Designing a nanobody against a TcmI family polyketide cyclase

The surface covered by this nanobody is made mostly of helices and loops, with an exposed tryptophan and several polar side chains. It belongs to a TcmI family type II polyketide cyclase from an unclassified Streptomyces. All structures and outcomes here come from computation, and none has been measured.

Target sequence: MQYTLIVARMDPQDTDRVADIWAESDATDLPHLVGVQHRRLFQYQGLYFQLIGSEERIGDRIEEVRGHELFQDVNEKLKPHIGAYDPQTWHSPADAMAKEFYSWNA

Starting nanobody: QVQLVESGGGLVQAGGSLRLSCAASGSTGAISMFGWYRQAPGKERELVAAIETTRGETYYADSVKGRFTISRDNAKNTVYLQMNSLKPEDTAVYYCAAFVFGQPTDYWGQGTQVTVSS

The predicted pose of the binder on its target:
Amino acid sequence: MQYTLIVARMDPQDTDRVADIWAESDATDLPHLVGVQHRRLFQYQGLYFQLIGSEERIGDRIEEVRGHELFQDVNEKLKPHIGAYDPQTWHSPADAMAKEFYSWNA
Amino acid sequence: QVQLVESGGGLVQAGGSLRLSCAASGSTGAISMFGWYRQAPGKERELVAAIETTRGETYYADSVKGRFTISRDNAKNTVYLQMNSLKPEDTAVYYCAAFVFGQPTDYWGQGTQVTVSS
Repeated sequence: MQYTLIVARMDPQDTDRVADIWAESDATDLPHLVGVQHRRLFQYQGLYFQLIGSEERIGDRIEEVRGHELFQDVNEKLKPHIGAYDPQTWHSPADAMAKEFYSWNA
Repeated sequence: QVQLVESGGGLVQAGGSLRLSCAASGSTGAISMFGWYRQAPGKERELVAAIETTRGETYYADSVKGRFTISRDNAKNTVYLQMNSLKPEDTAVYYCAAFVFGQPTDYWGQGTQVTVSS
């Protein structure tokens, strides 16, 4: 199981709408196409966190599906609600990805 | 897929102006931000200017504020960088980039050379 944590900004008032967008997307084939097995969304004081569990690294699969209509659809719907954590320091998608520095399994 | 093609680079005297264009094609509806970046030889790539697609908010590096303007023509799917009062230290390859916030997805153009002679 590979874990990816994406960090961005979201208006706290948009929590229900963003959840609905992801719920609609997760009911399609898109999770299968990307290889996503787990998705959890968190909001804290204007920060958006998406924890993704997958069998393979998500970045490689995203490159394969970036032109797929389902991937474009969910991202178009999210666009009004999700922003960069800090637009002035944003240089690449890696700036949205949290660095894992410890793991432990029971 | 999104493809970005830059144009408008060239040689210009200090104090002169250039206008860079970035034509975007493909599935651009999900793009959250367009940006202009530059890289001089032996230096790291740096943000020059950016524009958010939803609200049109703009961002500039301190070194270019008041001299450079980023703008977007939605109908032509084109992003511009108007560069005025150019200085030799503005010499670099300028890249157009596009980002989808909340996803590990970016797109980059091939770059266009800007050379400012003293």

Residues are numbered sequentially along each chain, not by an antibody scheme. Each step makes replacements in the nanobody and is compared with the parent, the best design so far.

1. What does Pro104→Tyr do in CDR3, where proline rests against target Ile6 and Met97? The replacement is predicted to be tolerated, with no clear gain, and the parent stays. Tyrosine keeps Met97 but trades Ile6 for Pro93, Ala94 and Ala96, while binder Thr105 meets target Arg66. The gains and losses may simply cancel.

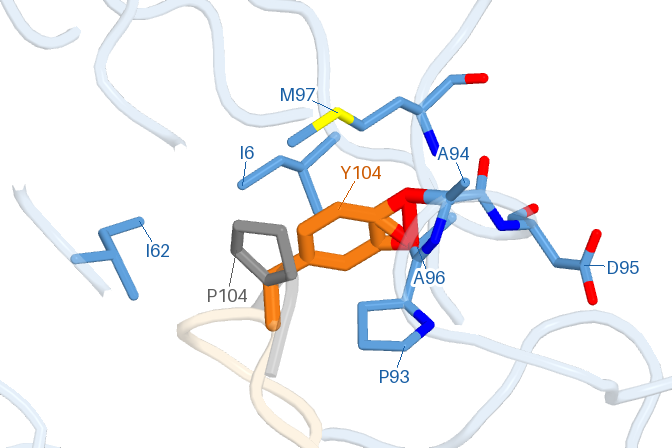
Pro104→Tyr near target Ile6, Pro93 and Met97, with the old side chain gray, the new one orange and target residues blue. Each close-up shows one of several predicted models, with close polar atoms joined by dashes; the text goes by what most predictions agree on, which may be fewer bonds.

2. How does Phe101→Arg fare, given that this CDR3 ring lies against target Ile82, Gly83, Ala84 and Trp90? The variant is a poorer predicted binder and is dropped. It cannot be placed reliably on the target. A charged side chain probably suits this largely nonpolar patch badly.

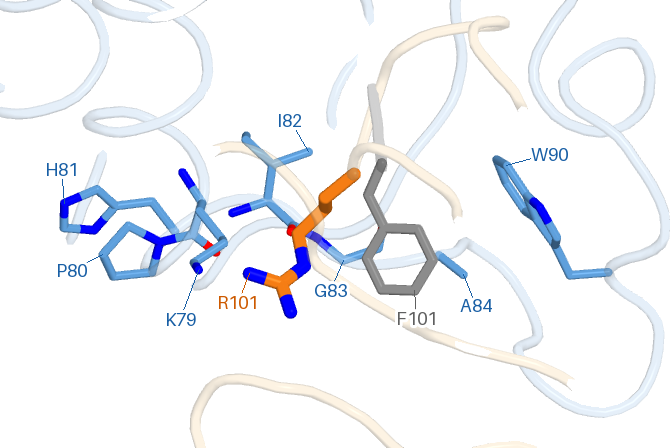
Phe101→Arg, overlaid on the parent's pose, near target Ile82, Ala84 and Trp90.

3. What happens when Phe101→Leu, at that same patch, is paired with Thr54→Arg in CDR2, where threonine grazes target Lys79 and Pro80? The pair ranks about level with the parent and is not kept. Leucine holds Gly83, Ala84 and Trp90 but loses Ile82. Arginine meets Pro80 and hydrogen-bonds to the backbone of target His81. Both may be neutral, or one may offset the other.

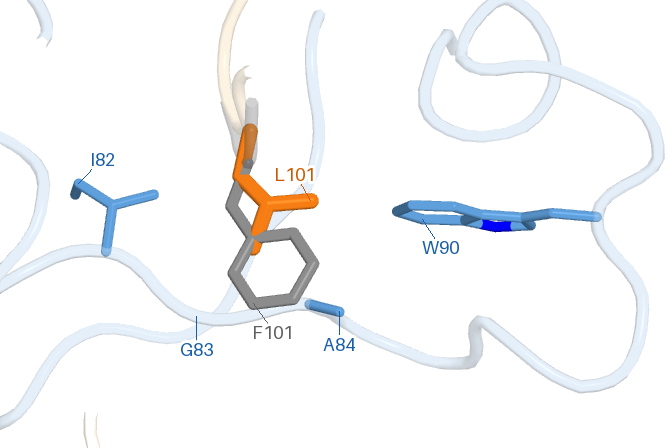
Phe101→Leu beside target Ile82, Gly83, Ala84 and Trp90.

4. What comes of Ser32→Asp in CDR1, where serine brushes target Lys79, together with Tyr59→Ser in CDR2, where tyrosine covers target Pro87 and Gln88? The combination is computed to be unfavorable and is set aside. No dependable binding arrangement emerges. Losing the ring against Pro87 could be responsible, as could the new charge, and this step cannot separate them.

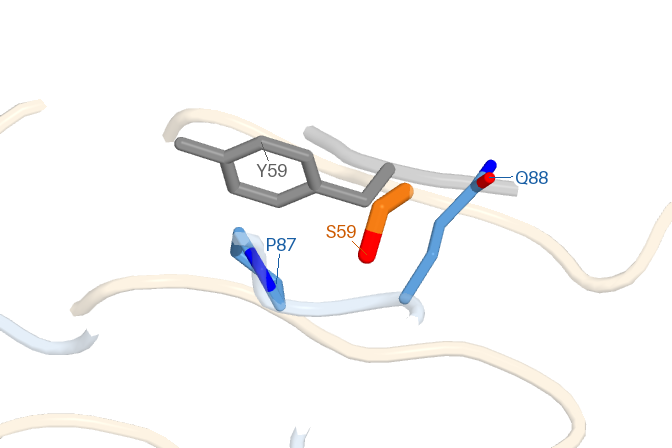
Tyr59→Ser beside target Pro87 and Gln88.

5. What is the effect of Phe99→Thr, at a CDR3 position touching target Trp90 and His91? It is predicted to be severely damaging, so phenylalanine stays. The variant's position on the target is uncertain. Threonine is probably too short to replace the contact between aromatic rings.

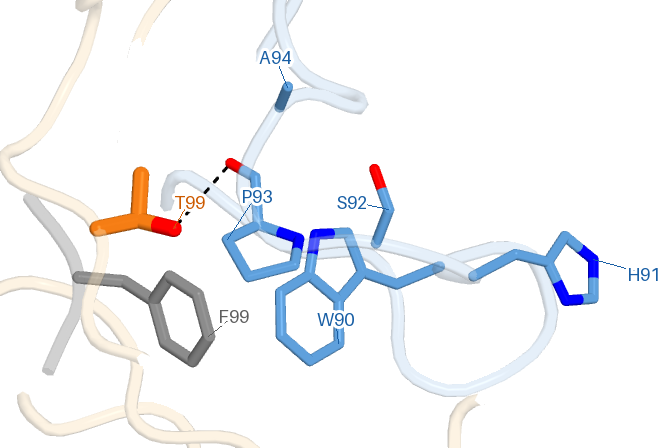
Phe99→Thr near target Trp90, His91 and Pro93.

6. How does Phe101→Tyr compare, adding a hydroxyl to the ring that meets target Ile82, Gly83, Ala84 and Trp90? It is expected neither to help nor to hurt, and the parent is retained. Tyrosine touches the same residues. The patch seems to want a nonpolar surface, with little to gain from the hydroxyl.

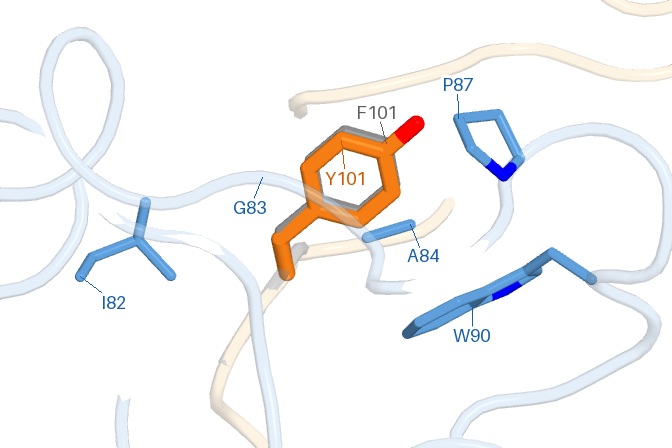
Phe101→Tyr beside target Ile82, Gly83, Ala84 and Trp90.

7. What follows from Ser27→Asp in CDR1, where serine touches target Gln72? This variant ranks worse and is discarded. Its placement is too uncertain to give contacts. A negative charge may be unwelcome near a helix that carries target Glu76, but the cause remains open.

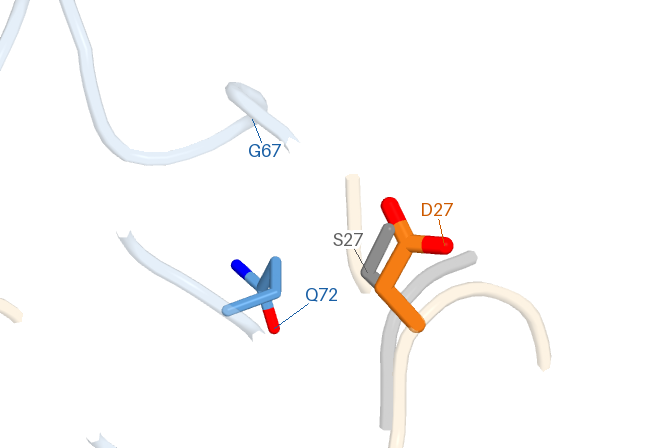
Ser27→Asp near target Gly67 and Gln72.

8. What does Tyr59→His change where the CDR2 ring meets target Pro87 and Gln88? The replacement is predicted to be tolerated but offers no advantage, so it is not carried forward. Histidine keeps Pro87 and lets go of Gln88, suggesting that a smaller ring against the proline is enough.

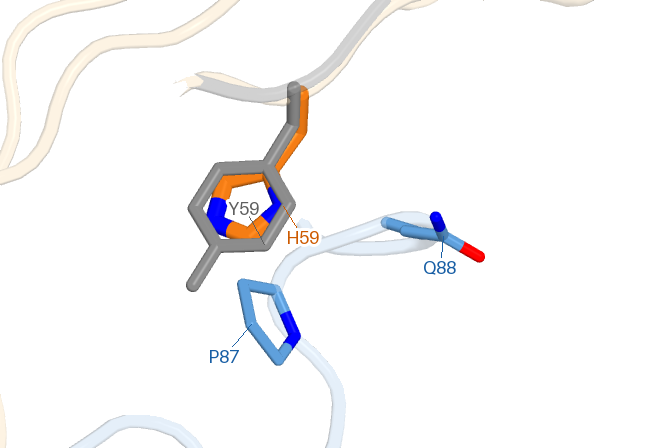
Tyr59→His beside target Pro87 and Gln88.

9. How does Asp106→Leu fare in CDR3, where aspartate touches target Pro93 and its backbone hydrogen-bonds to target Arg66? It is expected to hurt, and the parent stands. The model finds no convincing pose. Leucine could in principle make the same backbone bond, so its bulky, nonpolar side chain is the likelier problem.

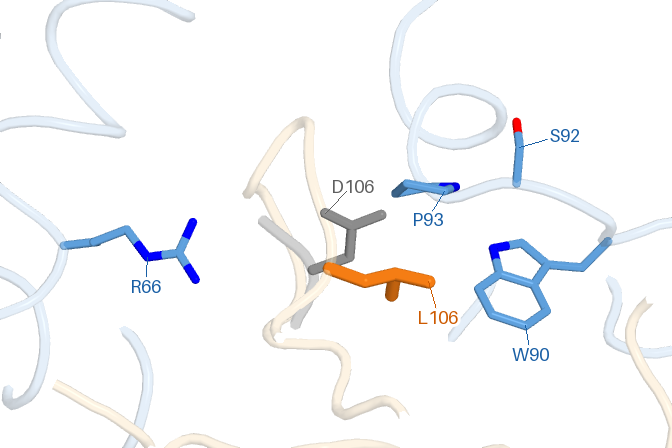
Asp106→Leu near target Arg66 and Pro93.

10. What results from Met33→Phe in CDR1, where methionine touches target Trp90, plus Gln103→Lys in CDR3, where glutamine meets target Phe71 and hydrogen-bonds to Asn75? The variant is a far poorer predicted binder and is dropped. It settles into no reliable pose. A rigid ring might crowd Trp90, or a charge might sit badly beside Phe71; neither replacement can be blamed individually.

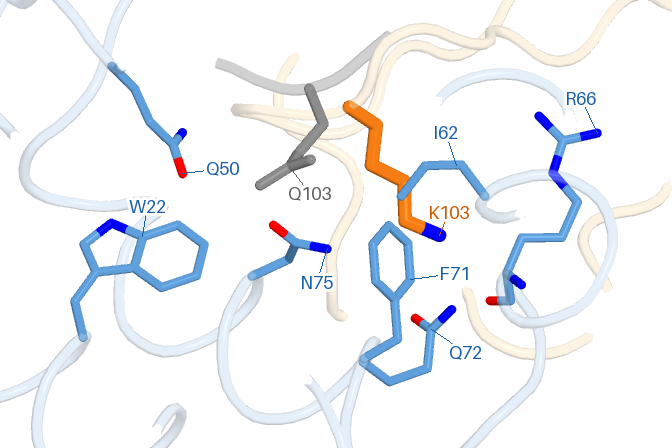
Gln103→Lys, overlaid on the parent's pose, near target Trp22, Phe71 and Asn75.

11. What does Ala30→Tyr do in CDR1, where alanine sits against target Asn75 and Glu76? It is computed to be favorable, and this design becomes the parent. Tyrosine keeps those neighbors and reaches Gln72, which binder Ser27 now leaves. Binder Thr105 also meets target Arg66. The broad ring probably covers more of the helix, and its hydroxyl is compatible with the polar surroundings.

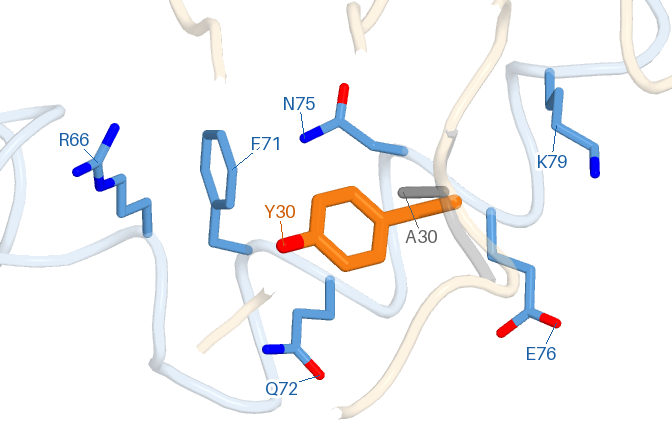
Ala30→Tyr beside target Gln72, Asn75 and Glu76.

12. How does Asp106→Leu behave with Tyr30 in place, again replacing the residue that sits by target Arg66 and Pro93? It ranks far worse than the new parent and is rejected. Once more the binding arrangement is unresolved. The gain in CDR1 does not appear to make up for leucine here.

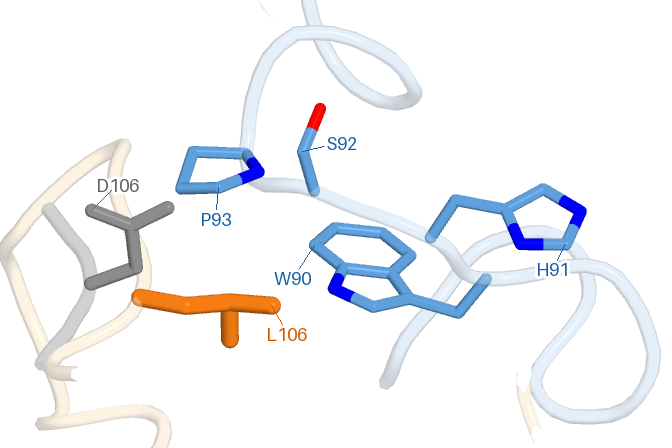
Asp106→Leu, overlaid on the parent's pose, near target Trp90 and Pro93.

13. What happens in CDR3 with Gln103→Trp, at the contact with target Phe71 and Asn75, together with Asp106→Ser, at the contact with target Arg66 and Pro93? The pair is predicted to be advantageous, and both enter the parent. Tryptophan keeps glutamine's partners, including a hydrogen bond to Asn75, and adds target Trp22 and Ile62. Serine preserves aspartate's contacts. Binder Thr105 now touches Ile62 and hydrogen-bonds to Arg66, while binder Thr53 loses a bond to target Lys79. Filling a hydrophobic pocket is a plausible reason for the gain, although neither replacement is tested alone.

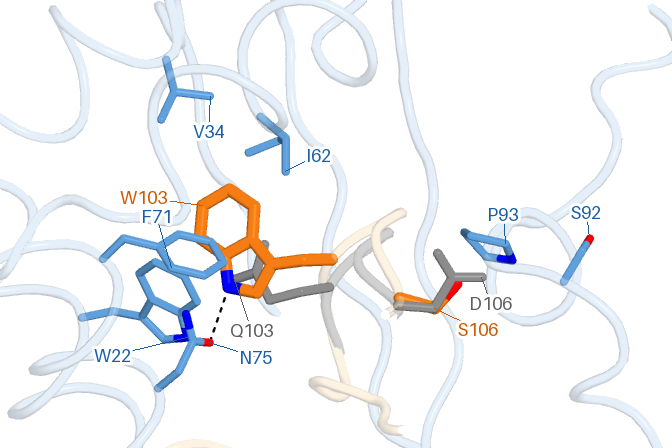
Gln103→Trp and Asp106→Ser with target Trp22, Ile62, Phe71, Asn75 and Pro93.

14. What comes of Ser32→Ile, at the CDR1 position that only skims target Lys79? It is computed to be strongly unfavorable, so serine stays. Isoleucine does contact Lys79, and binder Ile31 and Thr53 gain hydrogen bonds to that lysine. However, binder Thr54 loses its bond to the Lys79 backbone, Trp103 loses its bond to target Asn75, and Thr105 leaves target Ile62. The branched side chain may shift the loops, but the contacts do not explain so large a drop.

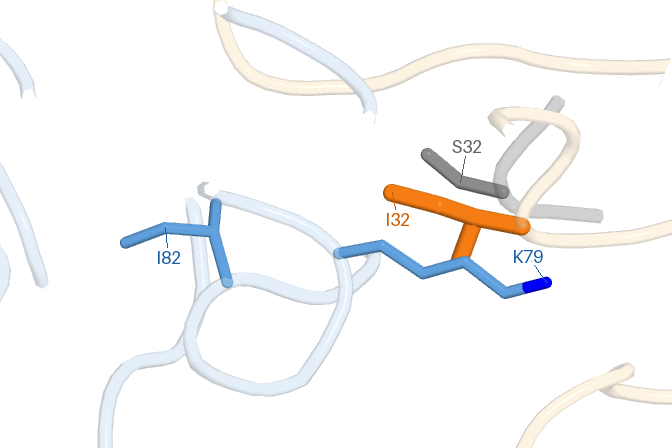
Ser32→Ile near target Lys79 and Ile82.

15. What is the effect of Gly29→Asn in CDR1, where the glycine backbone hydrogen-bonds to target Lys79? The variant is a better predicted binder and becomes the parent. Asparagine keeps that bond and adds contact with target Glu76. Binder Tyr59, Phe99 and Trp103 pick up target Gln88, His91 and Val36, respectively, while Pro104 leaves Met97. The Thr54 and Trp103 bonds lost in step 14 are lost here too, so they seem dispensable. A polar side chain against the helix may account for the gain.

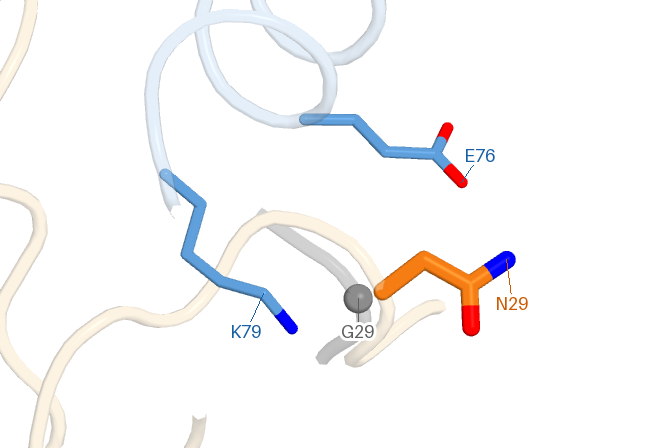
Gly29→Asn beside target Glu76 and Lys79.

16. How does Phe99→Thr fare in this parent, where phenylalanine still lies against target Trp90 and His91? It is expected to hurt badly and is not kept. No trustworthy pose is found. The added contacts elsewhere apparently cannot compensate for this ring.

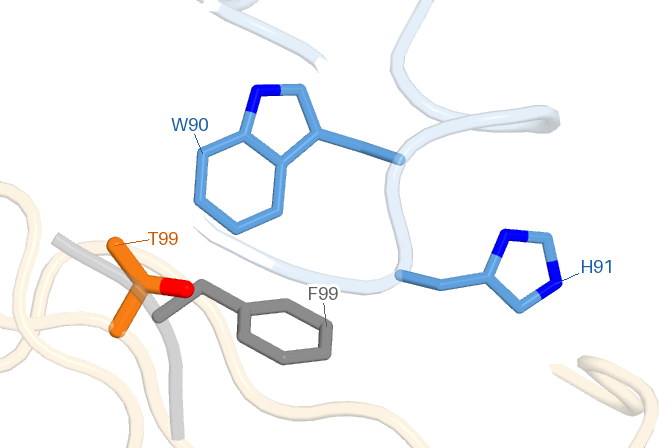
Phe99→Thr, overlaid on the parent's pose, beside target Trp90 and His91.

The best design is the one from step 15, carrying Gly29→Asn, Ala30→Tyr, Gln103→Trp and Asp106→Ser. It is a far better predicted binder than the starting nanobody, and its interface is modelled with confidence.

Final nanobody: QVQLVESGGGLVQAGGSLRLSCAASGSTNYISMFGWYRQAPGKERELVAAIETTRGETYYADSVKGRFTISRDNAKNTVYLQMNSLKPEDTAVYYCAAFVFGWPTSYWGQGTQVTVSS

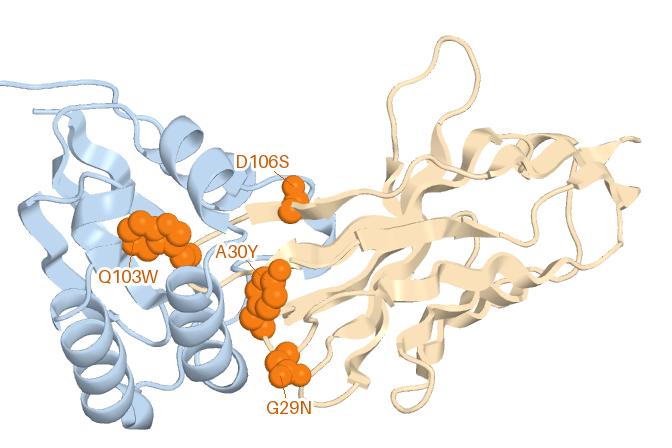
The final complex, with the target pale blue, the nanobody pale orange and side chains that differ from the start as orange spheres.

What does this target want from a binder? The predictions favor ring-bearing side chains around target Trp90. Binder Phe99 is the clearest case, while position 101 accepts phenylalanine, tyrosine and possibly leucine. Binder Tyr37 hydrogen-bonds to the Trp90 backbone, though it is never varied. Against target Pro87, binder position 59 takes tyrosine or histidine.

The predictions also favor tryptophan at binder position 103, which in the final model sits among target Trp22, Val34, Val36, Arg39, Ile52, Ile62 and Phe71. It arrives together with a small polar residue at 106, whose backbone bonds to target Arg66. Along the target helix bearing Gln72, Asn75 and Glu76, the preferred binder residues are tyrosine at 30 and asparagine at 29, with the backbone bond to Lys79 preserved.

In the binder, the predictions argue against threonine at 99, arginine at 101, leucine at 106, isoleucine at 32 and aspartate at 27. Ser32→Asp with Tyr59→Ser and Met33→Phe with Gln103→Lys are also disfavored, though the evidence applies only to the pairs.